Refining a nanobody against a bacterial dehydratase

The starting design was a nanobody with no confidently predicted way of sitting on its target, 4a-hydroxytetrahydrobiopterin dehydratase from Piscirickettsiaceae. All structures and binding outcomes here came from computation, with nothing measured.

Target sequence: MTLSDNSPWKVKQRPASMEAKFIFDSYEQLRTFLDDVAEQAEALSHHPNVSFGRDYASLVIYSQDGELTDLDYQLAERIEAGFQKVQQG

Starting nanobody: EVQLVESGGGLVQAGGSLGLSCSASGLDFAFYDMGWYRQAPGKQREFVARIGYRGGINYADTVKGRFTISRDNAKNTVYLQMNSLKPEDTAVYYCSSSLASLFEYWGQGTLVTVSS

Modelled complex:
């Protein structure tokens, strides 16, 4: 399982996790993105830690098993896709 | 830290009116959906009214036409005007705030008692 070279996700250790920060042009984009994050987390039964301000969201996906798994990467990919979608609209 | 504080509860006679308010702090209020829920003794908490961050409004069928939700983003406050009150409206009323179901905050509640 791998991330693309242009991925916003940074893999961390101790604990095993993936972190990313997303920047938005408006509250509307941020809100739409967070709605999508909630849907993807529910679909995978895997929920990131989320913080946000007026123009950003910071997400951390913690491994459920002590090491990153396919599930962690799937969530990261879906979240990134949601970000790309709001950036186009 | 996020705090939601309800006020305006009390005892009122059936057919009367009561206004509730909920002051929010520790969040960017204009960005959140706000709502009211209520819980009568021995029952599950139920939805009453919601006002979205863009102003969209929804009511439970049991309160339509009698209750009015509104918000004042400048005062970080959401309101519930309750008219034509009935004894079955007796409950603890809770203010809620939410953002994309990822963040959900609740107040401590304010008691409304409607006597016949």
């Amino acid at each position: 399982m791998t991330l693309s070279d242009n991925s916003p996700w940074k893999v961390k250790q101790r604990p095993a996790s993936m972190e990313a920060k997303f920047i938005f042009d408006s509250y509307e984009q941020l809100r739409t993105f967070l709605d999508d994050v909630a849907e993807q987390a529910e679909a995978l039964s895997h929920h990131p830690n989320v913080s946000f301000g007026r123009d950003y969201a910071s997400l951390v996906i913690y491994s459920q098993d002590g090491e990153l798994t396919d599930l962690d990467y799937q969530l990261a990919e879906r979240i990134e896709a949601g970000f790309q979608k709001v950036q186009q609209g | 830290e996020v705090q939601l504080v309800e006020s305006g509860g009390g005892l009122v006679q059936a057919g009367g009116s009561l206004g509730l308010s909920c002051s929010a702090s520790g969040l960017d209020f204009a960005f959140y959906d706000m709502g009211w829920y209520r819980q009568a003794p021995g029952k599950q908490r139920e939805f009453v009214a919601r006002i979205g961050y863009r102003g969209g409004i929804n009511y439970a069928d049991t309160v339509k036409g009698r209750f009015t939700i509104s918000r004042d983003n400048a005062k970080n406050t959401v309101y519930l005007q309750m008219n034509s009150l009935k004894p079955e409206d007796t409950a603890v009323y809770y203010c809620s705030s939410s953002l994309a179901s990822l963040f959900e905050y609740w107040g401590q509640g304010t008691l409304v008692t409607v006597s016949s």

Residues are numbered sequentially along each chain, without an antibody numbering scheme. In each round, a script made one or two swaps in the running best, and the variant was compared with it.

The first round made F31V in CDR1, where the phenylalanine had no reliable contacts to describe. Incorporating F31V was predicted to boost affinity, and it became the running best. The valine packed against the target's Y27 and F52, with a backbone hydrogen bond to target R31. A compact hydrophobic side chain probably fitted beside these aromatic rings more easily than a third ring did.

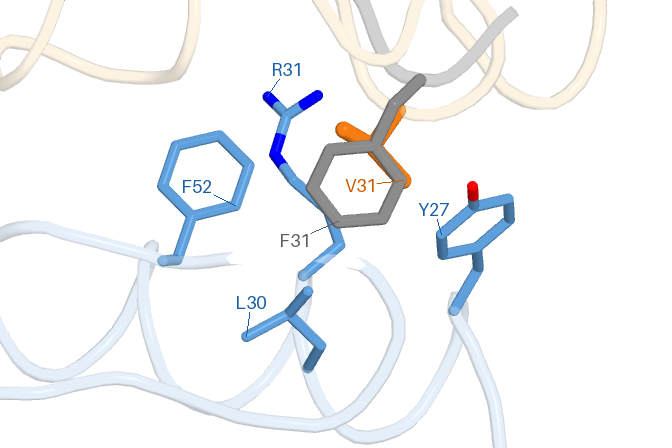
F31V near target Y27, R31 and F52, with the old side chain gray, the new one orange and target residues blue. Here and below, any dashes link polar atoms that lie close in one sampled model; only those that persist from model to model count as bonds in the text.

Next came L99I in CDR3, at a leucine that lay against the target's R31, L34 and F52. For predicted binding, the swap was beneficial, and it was kept. Isoleucine held the same partners, while the binder's L102 gained contact with target V37. Branching nearer the backbone may have settled the loop into a better fit.

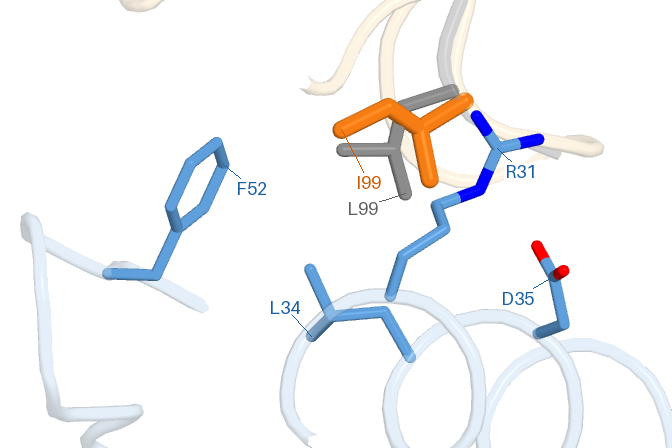
L99I beside target R31, L34 and F52.

S98T/A100S changed the residues on either side. Binder S98 only grazed target R31, and A100 brushed target R31, D35 and A38. With both swaps, the complex was expected to form more readily, so both were carried forward. T98 remained peripheral, but S100 formed a hydrogen bond to target D35. A small hydroxyl suits an acidic neighbor, although neither swap was tried alone to establish its share.

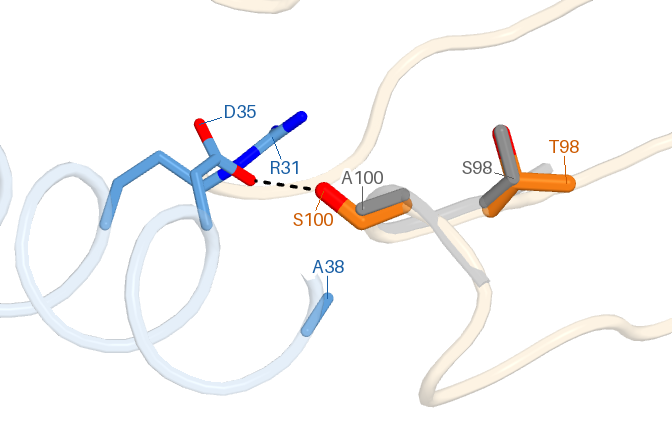
S98T/A100S near target R31, D35 and A38.

V31I/Y32W enlarged two CDR1 residues. Binder V31 touched the target's Y27, R31 and F52, and Y32 leaned on target F52. Modelled affinity stayed about where it was, as did the running best. I31 retained Y27, F52 and the backbone hydrogen bond, and W32 still met only F52. The added bulk found no new partner, which may explain the lack of gain.

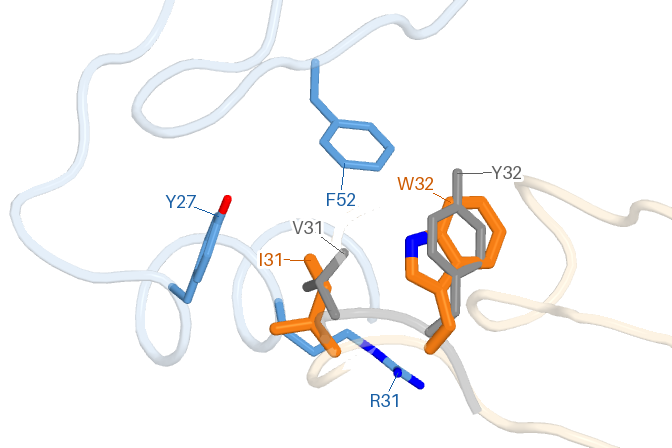
V31I/Y32W beside target Y27, R31 and F52.

The following round made Y53W in CDR2, where tyrosine rested on target R31. Incorporating it was predicted to raise affinity, and the tryptophan stayed. Its ring reached target Y27 and E28 as well as R31. Covering more of this helix, including the nonpolar stems of its charged side chains, was a plausible source of the gain.

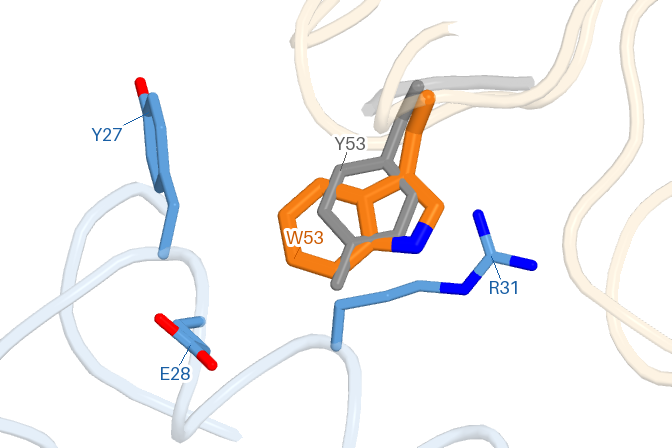
Y53W against target Y27, E28 and R31.

V31Q replaced the valine that packed on target Y27 and F52 and made a backbone hydrogen bond to target R31. For modelled binding, this was severely detrimental, and valine was retained. Q31 added a backbone hydrogen bond to Y27 but lost F52. Elsewhere, binder D28 gained a salt bridge to target R54, and binder S100 packed on target D35. These additions apparently could not compensate for putting a polar amide in a spot suited to hydrocarbon.

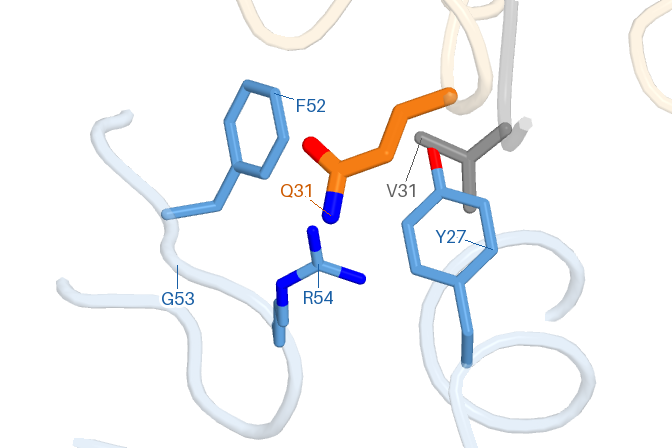
V31Q among target Y27, F52, G53 and R54.

D28I altered a CDR1 aspartate that only skimmed the target's Y27, F52, G53 and R54. The complex was predicted to form more readily, making this the running best. Isoleucine packed against all four residues. Despite the nearby arginine, the site seemed to reward a hydrophobic group that extended the aromatic patch and spared the cost of stripping water from a charge.

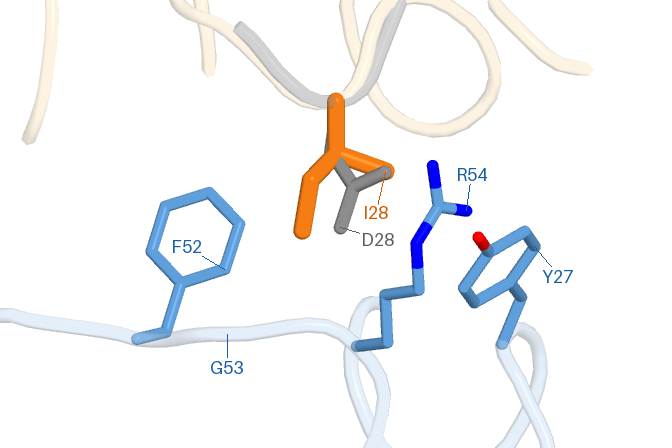
D28I beside target Y27, F52, G53 and R54.

L102F changed the CDR3 leucine lying on the target's L34, V37 and A38. Expected affinity decreased, and the swap was dropped. Phenylalanine kept V37 and A38 and reached target P48 and V50, but gave up L34. The binder's W53 also lost contact with target Y27. The ring may have fitted the helix less well and shifted the binder enough to disturb another loop.

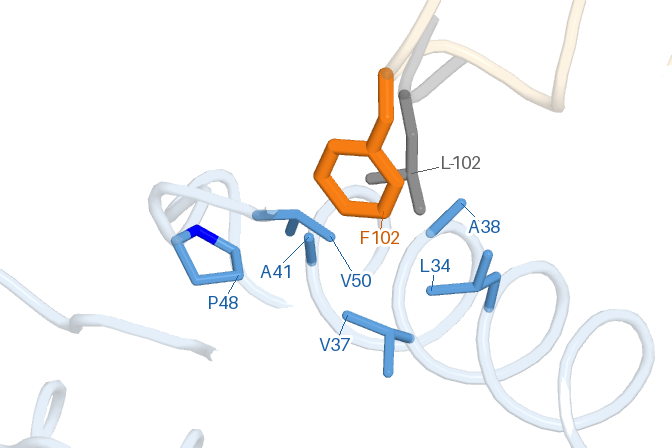
L102F near target L34, V37, A38, P48 and V50.

Back in CDR1, A30Q lengthened an alanine that touched target Y27. Incorporating it was not predicted to alter affinity appreciably, so alanine remained. Glutamine likewise touched only Y27, suggesting that its extra atoms had little to engage.

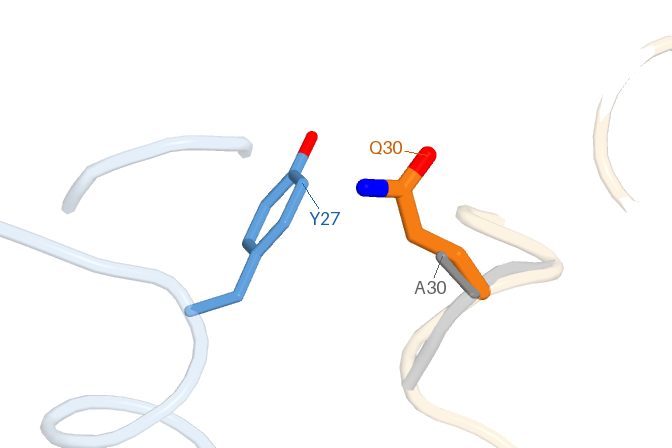
A30Q next to target Y27.

D33P/S100I replaced two polar residues: D33 in CDR1, which formed a salt bridge with target R31, and S100, which hydrogen-bonded to target D35. The pair was highly detrimental to predicted binding and was discarded. The variant had no dependable pose from which to read contacts. Neither new side chain could supply the old bond, and proline might also have distorted the backbone, but the blame could not be divided between them.

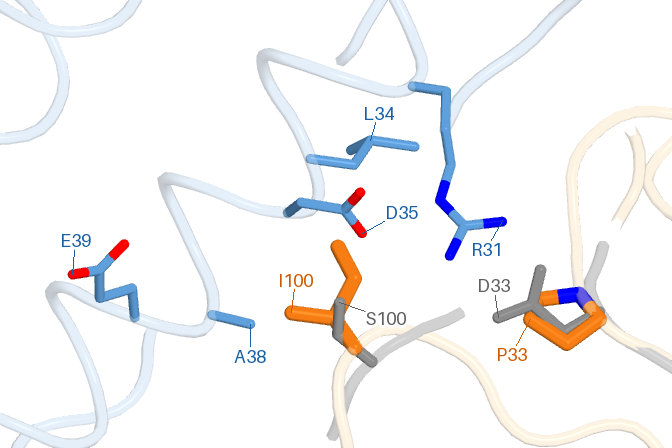
D33P/S100I laid onto the earlier design's pose, near target R31, L34, D35 and A38.

Y32F removed the hydroxyl from the binder tyrosine resting on target F52. The complex was expected to form about as readily, and the running best was unchanged. Phenylalanine preserved the contact. Together with the earlier tryptophan variant, this suggested that an aromatic ring served here and the hydroxyl contributed little.

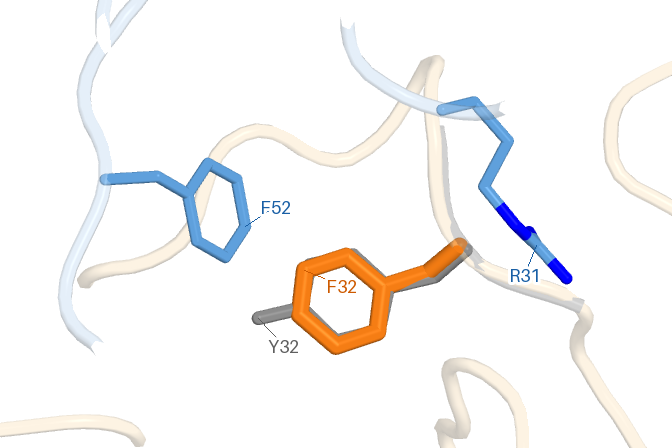
Y32F beside target R31 and F52.

R54I/S100D changed the binder's R54 in CDR2, salt-bridged to target E28, along with S100, the partner of target D35. Predicted affinity fell steeply, and neither swap was kept. Again, no convincing pose emerged. Isoleucine could not form the salt bridge, and aspartate would have placed a negative charge beside D35. Either or both could have caused the loss.

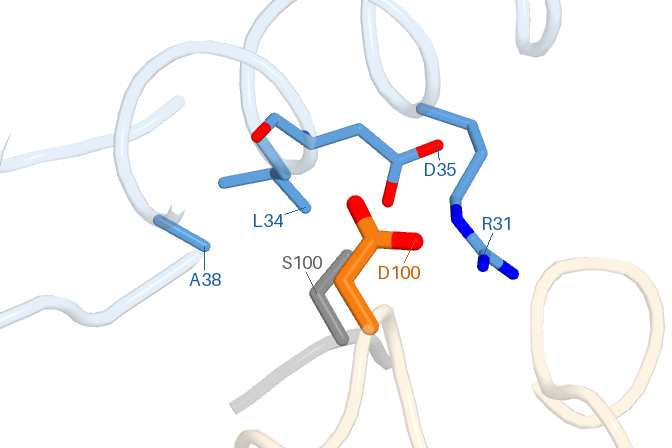
S100D laid onto the earlier design's pose, near target R31, L34, D35 and A38.

L102H returned to the leucine that covered target L34, V37 and A38. Incorporating histidine was predicted to reduce affinity sharply, so leucine stayed. H102 kept V37 and A38 and hydrogen-bonded to target H47, but, like phenylalanine, it lost L34. Both rings seemed a poorer fit than leucine, and histidine's polarity probably added a further penalty on this nonpolar surface.

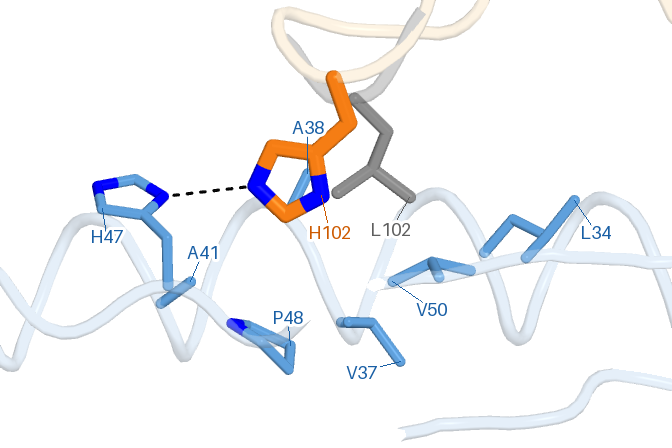
L102H near target L34, V37, A38 and H47.

W53F shrank the binder ring that spanned target Y27, E28 and R31. For computed binding, the swap was roughly neutral, and tryptophan was retained. Phenylalanine reached the same residues, and binder R54 gained a hydrogen bond to target T32. Size alone therefore seemed not to explain tryptophan's earlier advantage. Tyrosine's hydroxyl may instead have hindered the fit.

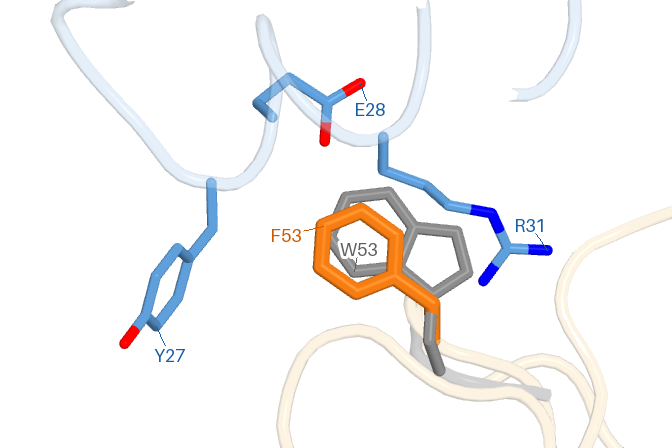
W53F against target Y27, E28 and R31.

S101T added a methyl group to a CDR3 serine that lay just within reach of target A38 and E42. The complex was predicted to form about as easily as before, and serine remained. Threonine made the same faint contacts, as might be expected at the rim of an interface.

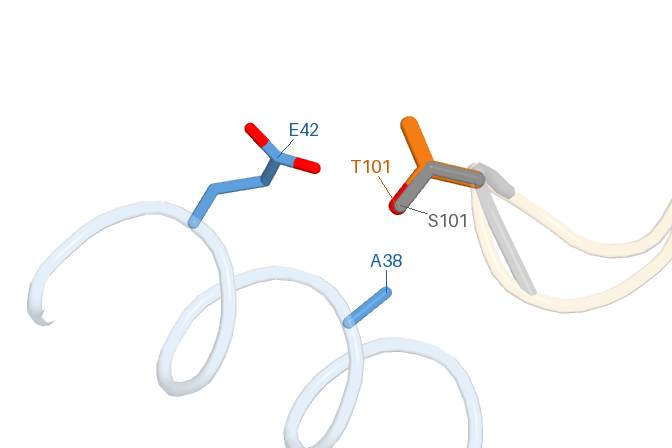
S101T near target A38 and E42.

I99Y replaced the binder isoleucine nestled against target R31, L34 and F52. Modelled affinity dropped heavily, and the swap was rejected. Tyrosine kept those partners. Binder V31 and S100 gained contacts with target R31, and binder R54 with target T32, but binder I28 came away from the target's F52, G53 and R54. A site that accepted leucine and favored isoleucine was probably too tight for the ring, which may have levered part of CDR1 off the surface.

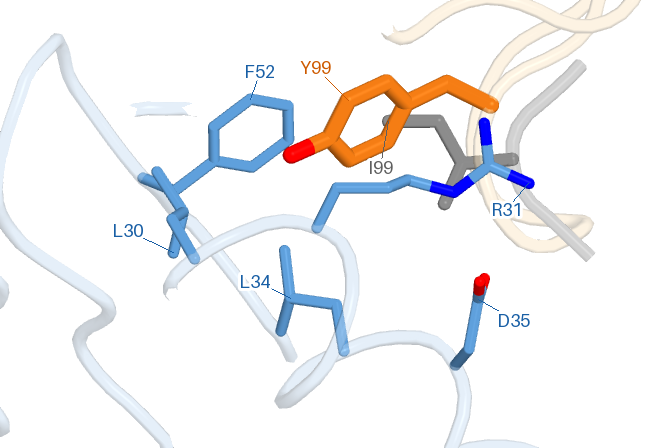
I99Y among target R31, L34, D35 and F52.

The best design overall was the one reached with D28I, carrying D28I/F31V/Y53W/S98T/L99I/A100S. It had a confidently modelled interface and was predicted to bind far better than the starting nanobody.

Final nanobody: EVQLVESGGGLVQAGGSLGLSCSASGLIFAVYDMGWYRQAPGKQREFVARIGWRGGINYADTVKGRFTISRDNAKNTVYLQMNSLKPEDTAVYYCSSTISSLFEYWGQGTLVTVSS

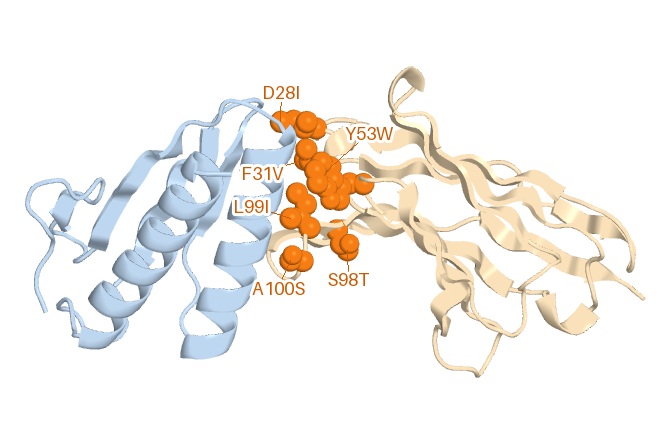
The final complex, with the target pale blue, the binder pale orange and side chains that differ from the start as orange spheres.

On this target, the predictions favored hydrophobic coverage of the helix running from Y27 to A38 and of the strand bearing V50 and F52. Branched aliphatic side chains did much of the work: binder I28 and V31 against target Y27 and F52, I99 against target R31, L34 and F52, and L102 against target L34, V37 and A38. Aromatic rings suited binder positions 32 and 53, with tryptophan or phenylalanine preferred at 53. Binder F103, never varied, covered target V50 and F52.

Around that core, the favored design paired binder D33 with target R31, binder R54 with target E28, and the small hydroxyl of S100 with target D35. These pairings looked worth preserving, though they were only ever removed two at a time. Binder positions 30 and 101 were indifferent to the swaps tried. The predictions argued against phenylalanine or glutamine at binder position 31, aspartate at 28, and rings at 99 or 102, where new contacts elsewhere did not make up for lost hydrophobic packing.